Side-chain swaps in a nanobody modelled against quinol monooxygenase YgiN

The starting design was a 117-residue nanobody, set with all three CDRs and part of its framework against a largely helical surface of quinol monooxygenase YgiN from an unclassified Candidatus Kentron. All structures and binding outcomes here were computed, and none was measured experimentally.

Target sequence, possibly a single domain: MSVNVFVELKVKKDRLDEFKVFMEEQISAMVGREGFFSVTFTQSQDDPSMFFLLSAWDTEERCQEHREWRREKGDIDTFKEYLVEDPRRIVCNQIKHTENKGKQSG

Starting nanobody: QVQLQESGGGLVQAGGSLRLSCKASGIVSRIFSITWYRQAPGKERELVALIYSNGRTSTVDSVKGRFTISRDNVQNTVYLEMNNLKPEDTAVYYCNAALKGEEETYWGQGTQVTVSS

Modelled complex:
């Protein structure tokens, strides 16, 4: 059963555009990594300084391997410089995943 | 406290090239990133390219392959080399400095780039 990881990010208000560019590059680097399924990068409509990552992984270990790889690259310091506070991370077991690709009549 | 001065703007024909400069002064050792933005009349300001203090660069897709950002650490100057310019590149170009540990950023006054067809 796959896992979902939710990350809440509070970003410095004067750096939102730069953060988006940084994160898009970080996300693009995830393509092709073993055990990575998907990530959705979102910004709150009510508070533009709040961002959320919603990722899906084969196992928690695959996600942790990716985080260690980013740490070894030195991207952690750059990432933290954008934030007002440490990220909040919640790891969840996926109970059900459904995609609506249009209705198909029986 | 950082002051930024842009230069190098002007009028150029479509297909032409310009190099913009952003000279930084003040506490330049604390710069985390220098970013070029542009703003066309009646439009929102948009990020174009940025360079981090560690030398890593980023360029948005709309100008990728045409614009290059670089830095001269001796002169504390960041360049935006713009090639194959198009009328839609017409805008005021601003540089912006973000400092380590600060929430606020610092803007230059801007330099006009006008691309005629």
């Amino acid at each position: 059963m796959s896992v979902n990881v939710f990350v809440e990010l509070k970003v410095k208000k004067d750096r939102l555009d730069e953060f988006k560019v940084f994160m898009e590059e970080q996300i693009s680097a995830m393509v092709g990594r073993e055990g990575f399924f998907s990530v959705t990068f979102t910004q709150s409509q009510d508070d533009p300084s709040m961002f959320f990552l919603l990722s899906a992984w084969d196992t928690e270990e695959r996600c942790q391997e990716h985080r260690e790889w980013r740490r070894e690259k030195g991207d952690i310091d750059t990432f933290k410089e954008y934030l007002v506070e440490d990220p909040r991370r919640i790891v969840c077991n996926q109970i059900k995943h459904t995609e609506n690709k249009g209705k198909q009549s029986g | 406290q950082v002051q930024l001065q842009e230069s190098g703007g002007g009028l150029v024909q479509a297909g032409g090239s310009l190099r913009l400069s952003c000279k930084a002064s003040g506490i330049v050792s604390r710069i985390f990133s220098i970013t070029w933005y542009r703003q066309a009349p009646g439009k929102e300001r948009e990020l174009v390219a940025l360079i981090y203090s560690n030398g890593r660069t980023s360029t948005v897709d709309s100008v990728k392959g045409r614009f290059t950002i670089s830095r001269d650490n001796v002169q504390n100057t960041v360049y935006l080399e713009m090639n194959n310019l198009k009328p839609e590149d017409t805008a005021v170009y601003y540089c912006n400095a973000a400092l380590k540990g600060e929430e606020e950023t610092y803007w230059g006054q801007g330099t006009q780039v006008t691309v005629s067809s």

Residues are numbered sequentially along each chain, not by an antibody scheme. The binder's F32 and Y52 lay against the target helix bearing T78 and Y82, while its T35, Y37, L47, L50 and S58 met the helix running through target D17, E18, V21 and E25. CDR3 made backbone hydrogen bonds to target D14, R15 and E81. Each step was built on and compared with the incumbent, the best design up to that point.

Step 1. Y52H replaced a CDR2 tyrosine that packed against target T78 and Y82 and hydrogen-bonded to Y82. On taking this swap, the binder was predicted to engage the target more strongly, and it became the incumbent. Histidine kept those contacts and added target F22. Binder N54 gained a hydrogen bond to target T78, while binder T105 lost its backbone bond to target D14. The smaller ring probably fitted better between the helices.

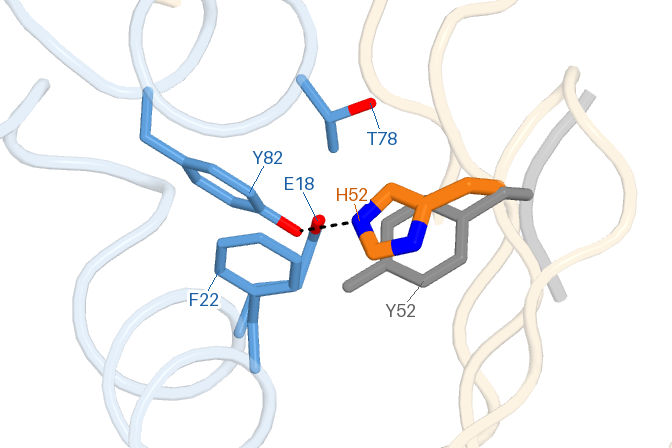
Y52H with target E18, F22, T78 and Y82, showing the old side chain in gray, the new in orange and target residues in blue. Each close-up shows one of several predicted models, with close polar atoms joined by dashes; some don't hold up in repeat predictions, and the text doesn't count them.

Step 2. T59A shortened a CDR2 residue that only grazed target E25. Predicted affinity was about maintained, and the incumbent stayed. Alanine was equally peripheral, suggesting that the threonine contributed little. Around target E18, a hydrogen bond passed from binder T35 to Y37, and binder L50 lost contact.

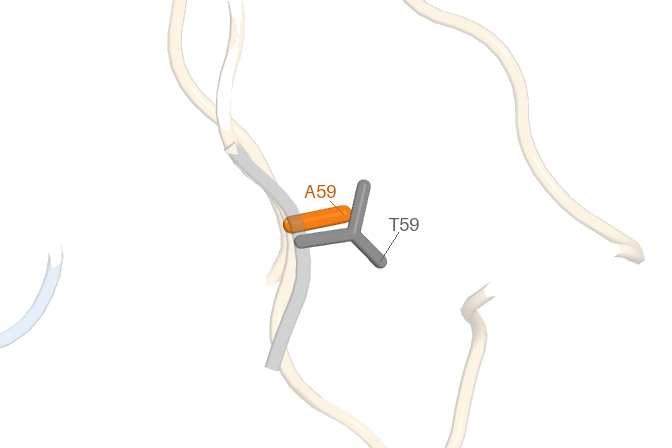
T59A, with no target residue near enough to be drawn.

Step 3. T57A changed a CDR2 residue with no consistent target contact. Predicted affinity for the variant stayed about the same, and it was not retained. Alanine also made no steady contact, and binder L50's loss of packing on target V21 carried no evident cost.

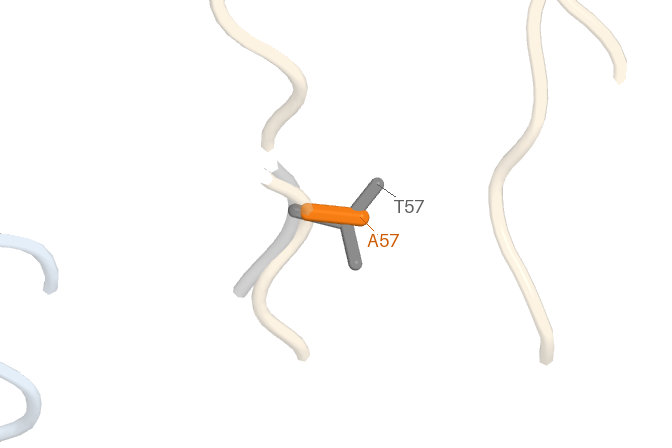
T57A, with no target residue in drawing range.

Step 4. E102L altered a CDR3 residue whose backbone hydrogen-bonded to target R15. Under this swap, modelled affinity held roughly steady, leaving the incumbent in place. Leucine made the same bond, which presumably did not depend on the glutamate's charge.

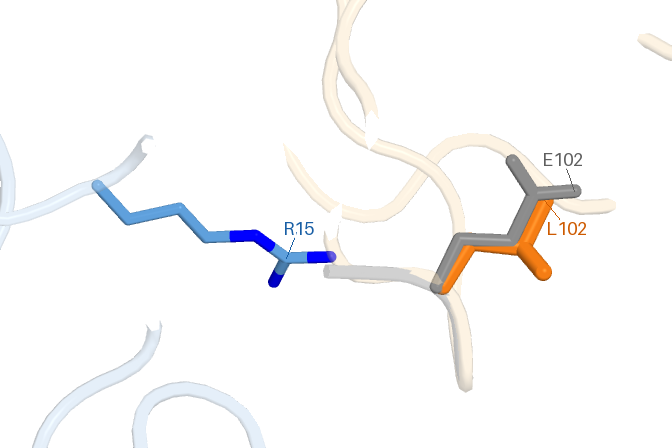
E102L beside target R15.

Step 5. H52I+E102Q replaced the histidine touching target F22, T78 and Y82 and the glutamate backbone-bonded to target R15. The pair kept predicted affinity near the incumbent's baseline and was not adopted. Q102 preserved the backbone bond. I52 kept target F22 and T78 but lost Y82, and binder T35 lost its bond to target E18. The hydrogen bond from position 52 therefore seemed dispensable in this setting.

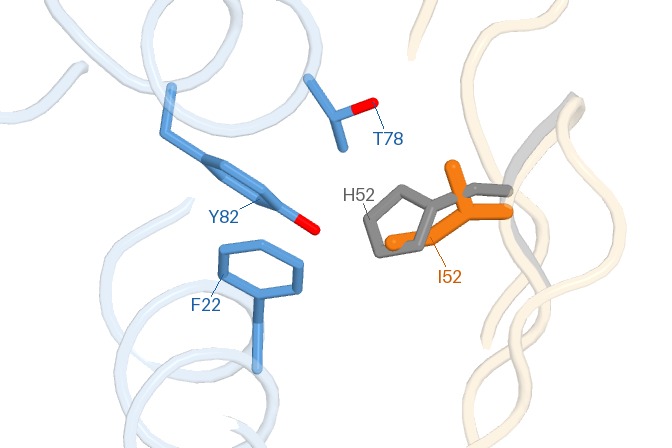
H52I with target F22, T78 and Y82.

Step 6. S58Y+E104I changed a CDR2 serine that now only skimmed target V21 and E25, and a CDR3 glutamate at the edge of target D14. With both swaps, the binder was expected to bind more tightly, and it became the incumbent. Y58 packed against target V21, F22 and E25, whereas I104 remained marginal. Binder T105 regained its backbone bond to target D14, while binder T35 and L50 lost packing on target E18 and V21, respectively. A ring covering a hydrophobic patch was a plausible cause, as was removing an acid near target D14, but neither swap was tested alone.

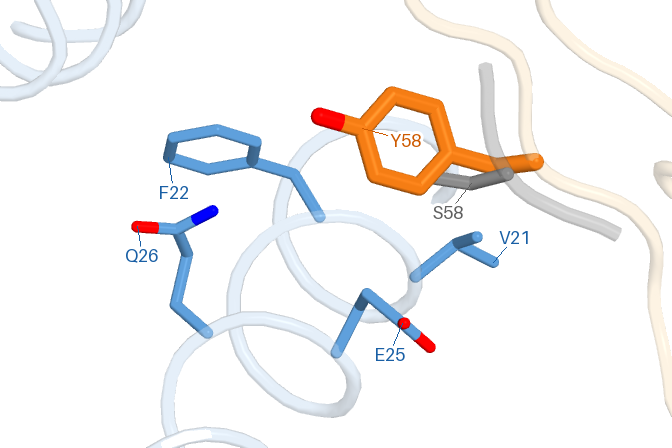
S58Y with target V21, F22, E25 and Q26.

Step 7. T105N replaced a CDR3 threonine that rested on target D14 and bonded to it through the backbone. Engagement was predicted to be enhanced, and the swap was carried forward. Asparagine kept both contacts and added hydrogen bonds to the target's D14 backbone and to its R15. An amide can both donate and accept hydrogen bonds, which probably suited this polar loop. At target E18, binder Y37 gained a hydrogen bond as S33 and T35 lost theirs, and both T35 and Y37 gained packing.

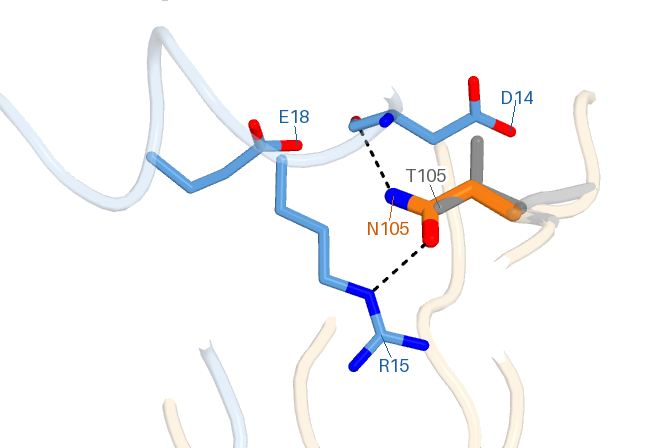
T105N with target D14, R15 and E18.

Step 8. H52Y+I104E restored two starting residues, replacing the histidine against target F22, T78 and Y82 and the isoleucine brushing target D14 and R15. Predicted affinity worsened, and the incumbent stood. Y52 held only target Y82, and binder Y58 also lost target F22. E104 remained peripheral, and binder R56 no longer sat close to the like-charged target K73. Poorer coverage of target F22 would agree with step 1, although the returning acid may have contributed.

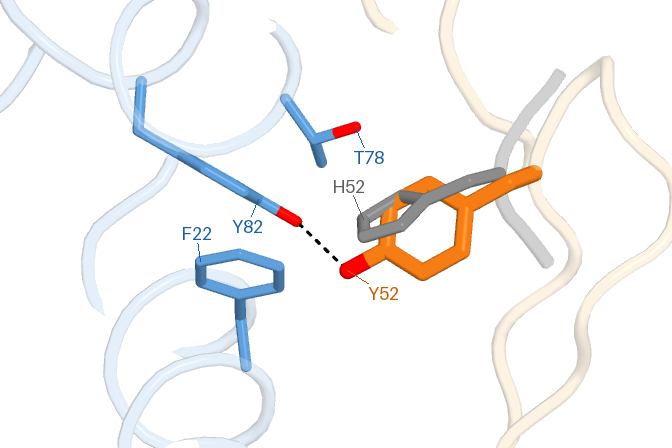
H52Y with target F22, T78 and Y82.

Step 9. K100H changed a CDR3 lysine in slight contact with target E81. Predicted affinity for this variant was essentially unchanged, so the lysine stayed. Histidine packed against target E81 and hydrogen-bonded to it, perhaps only making up for the lysine's lost charge attraction.

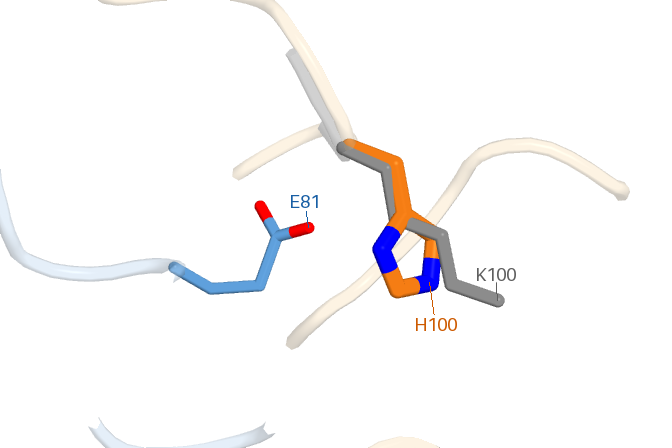
K100H beside target E81.

Step 10. H52V+E103W replaced the histidine contacting target F22, T78 and Y82 and a CDR3 glutamate lying against target K12. Under these swaps, computed affinity fell sharply, and both were dropped. The variant could not be placed reliably, leaving no contacts to interpret. Valine may have been too short, or tryptophan a bulky, uncharged misfit beside the target's lysine.

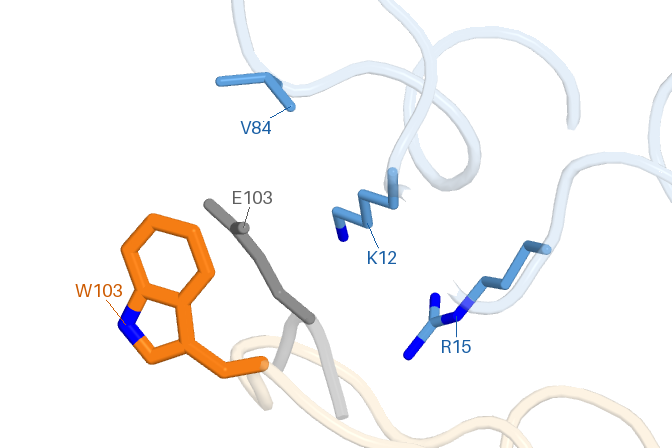
E103W laid onto the incumbent's pose, with target K12, R15 and V84.

Step 11. F32M+E102G changed the CDR1 ring packed against target T78, E81 and Y82, and the glutamate whose backbone now bonded to target K12 and R15. Relative to the incumbent, the pair greatly lowered predicted affinity and was discarded. M32 lost target T78, while G102 kept both backbone bonds. Binder Y37 and Y58 lost packing on target E18 and F22, respectively. Position 102 had tolerated other side chains, casting suspicion on the missing ring, but glycine could also have loosened CDR3.

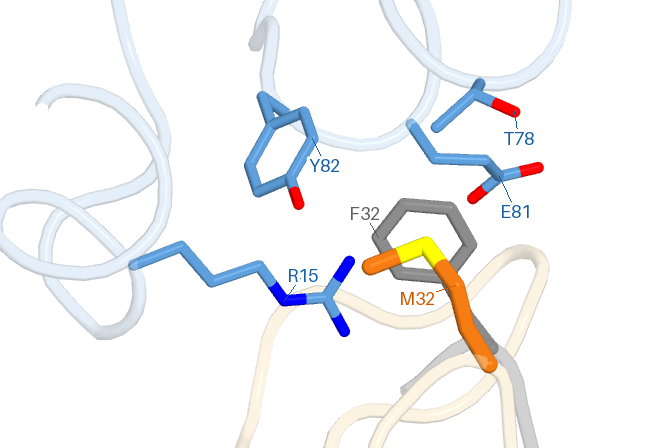
F32M with target R15, T78, E81 and Y82.

Step 12. T35Y+G101E replaced a CDR1 threonine resting on target E18 and a CDR3 glycine backbone-bonded to target E81. With these swaps, the binder was expected to bind far less tightly, and the incumbent remained. No dependable pose emerged. Tyrosine might have crowded target E18, while glutamate might have strained the loop or repelled target E81.

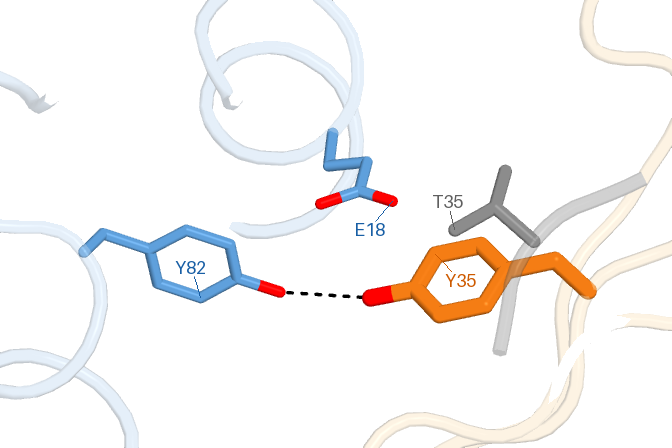
T35Y with target E18 and Y82.

Step 13. F32L+L50Y changed the phenylalanine against target T78, E81 and Y82 and a CDR2 leucine against target E18. Engagement was predicted to be severely impaired, and neither swap was kept. The binder's position was too uncertain to assign contacts. As in step 11, the ring at position 32 was gone, though extra bulk at position 50 could equally have been responsible.

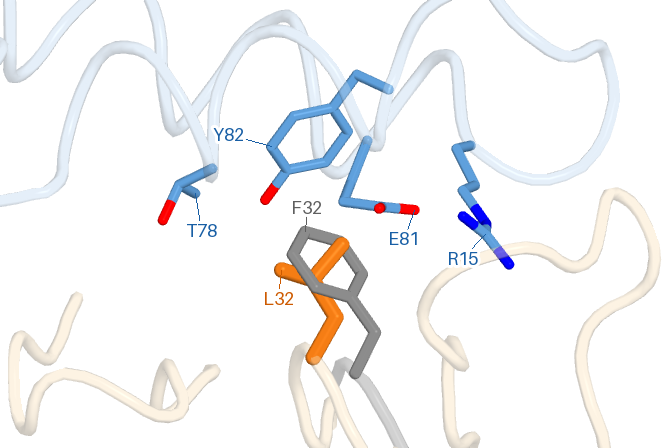
F32L with target R15, T78, E81 and Y82.

Step 14. G101N+E102L altered neighbouring residues whose backbones bonded to target E81 and to target K12 and R15, respectively. Predicted affinity worsened greatly, and the incumbent was unchanged. No trustworthy pose was obtained. Because E102L alone had been neutral in an earlier background, G101N was the likelier cause. Glycine permits backbone angles that other residues disfavor, and this loop may have needed them.

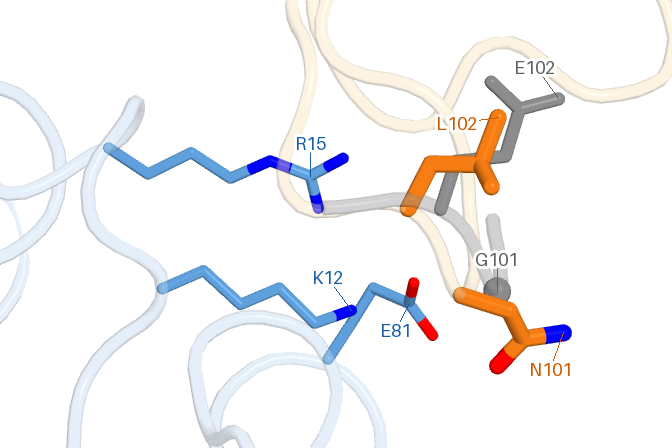
G101N+E102L laid onto the incumbent's pose, with target K12, R15 and E81.

Step 15. L99T replaced a CDR3 leucine whose backbone bonded to target R15. Predicted affinity for the variant went down, and leucine was retained. The bond survived, so the contacts did not explain the decline. Leucine may have helped support the loop's shape.

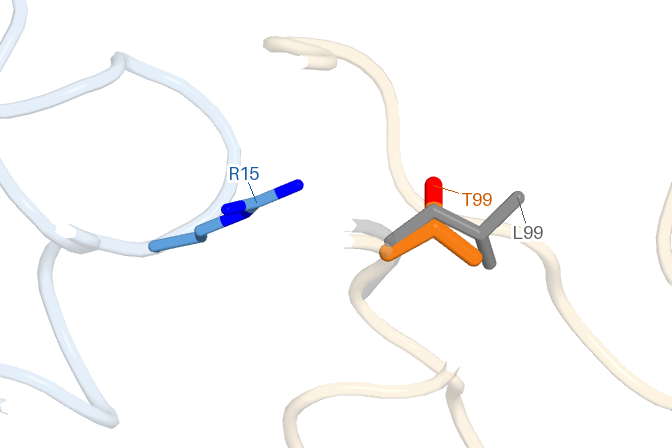
L99T beside target R15.

Step 16. K100I+E103L changed the lysine grazing target E81 and the glutamate against target K12. Under this pair, modelled affinity dropped, and the incumbent held. I100 packed against target E81, and L103 stayed against target K12. Each swap removed a charge opposite to its target neighbour's, and hydrophobic contact may have been a poor substitute.

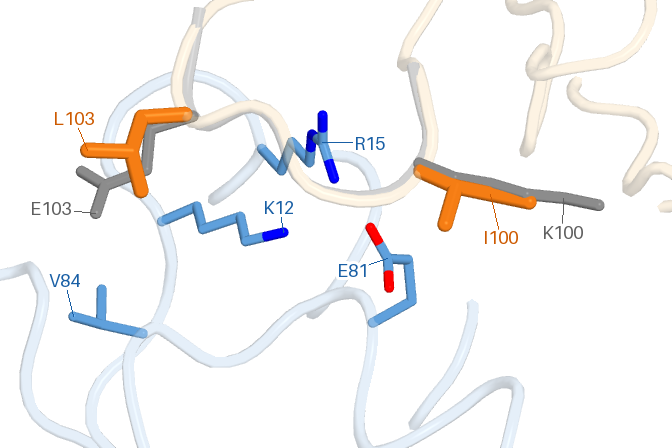
K100I+E103L with target K12, R15, E81 and V84.

Step 17. H52Y+N105T replaced the histidine against target F22, T78 and Y82 and the asparagine bonded to target D14 and R15. Against the incumbent, the pair lowered predicted affinity by a large margin and was rejected. Y52 missed target F22, and T105 lacked asparagine's added hydrogen bonds. At target E18, binder Y37 lost contact and T35 traded packing for a hydrogen bond. Since steps 1 and 7 had each isolated a benefit at these positions, both reversals probably contributed.

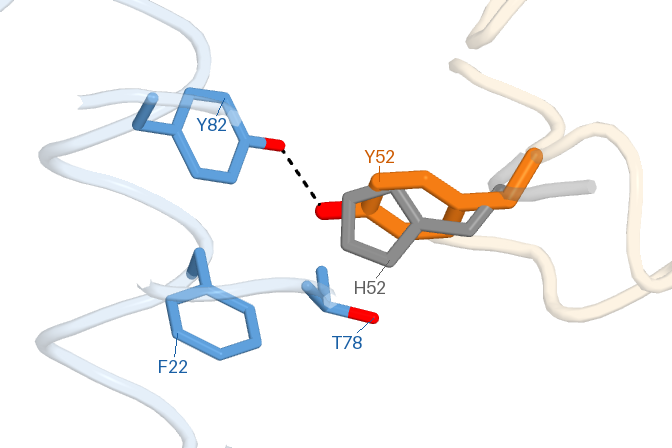
H52Y with target F22, T78 and Y82.

The best design overall came from step 7 and carried Y52H+S58Y+E104I+T105N. Its predicted binding was far better than the starting design's, although the modelled interface was only moderately confident.

Final nanobody: QVQLQESGGGLVQAGGSLRLSCKASGIVSRIFSITWYRQAPGKERELVALIHSNGRTYTVDSVKGRFTISRDNVQNTVYLEMNNLKPEDTAVYYCNAALKGEEINYWGQGTQVTVSS

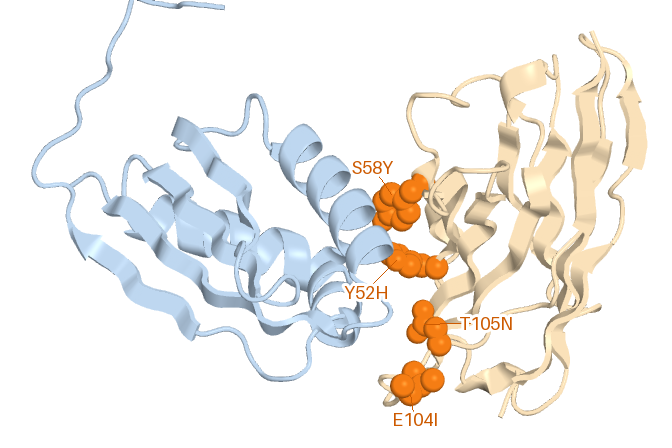
The whole final complex, with the target in pale blue, the binder in pale orange and side chains differing from the start as orange spheres.

On the target's helices, the predictions favored covering V21, F22, T78 and Y82 with well-fitted side chains. That meant histidine rather than tyrosine at binder position 52, where isoleucine also appeared tolerable, and, on evidence from paired swaps only, tyrosine at 58 and phenylalanine at 32. Binder T35, Y37, L47 and L50 surrounded target E18, and binder R56 formed a salt bridge with target D75.

Around target K12, D14, R15 and E81, the predictions favored a CDR3 that offered backbone hydrogen bonds, with leucine at 99, probably glycine at 101, and the amide of asparagine at 105. Positions 57, 59 and 102 accepted the single swaps tried. The predictions argued against threonine at 99 and, less conclusively because the swaps came in pairs, against losing F32 or G101, putting large rings at 35, 50 or 103, or making both 100 and 103 hydrophobic.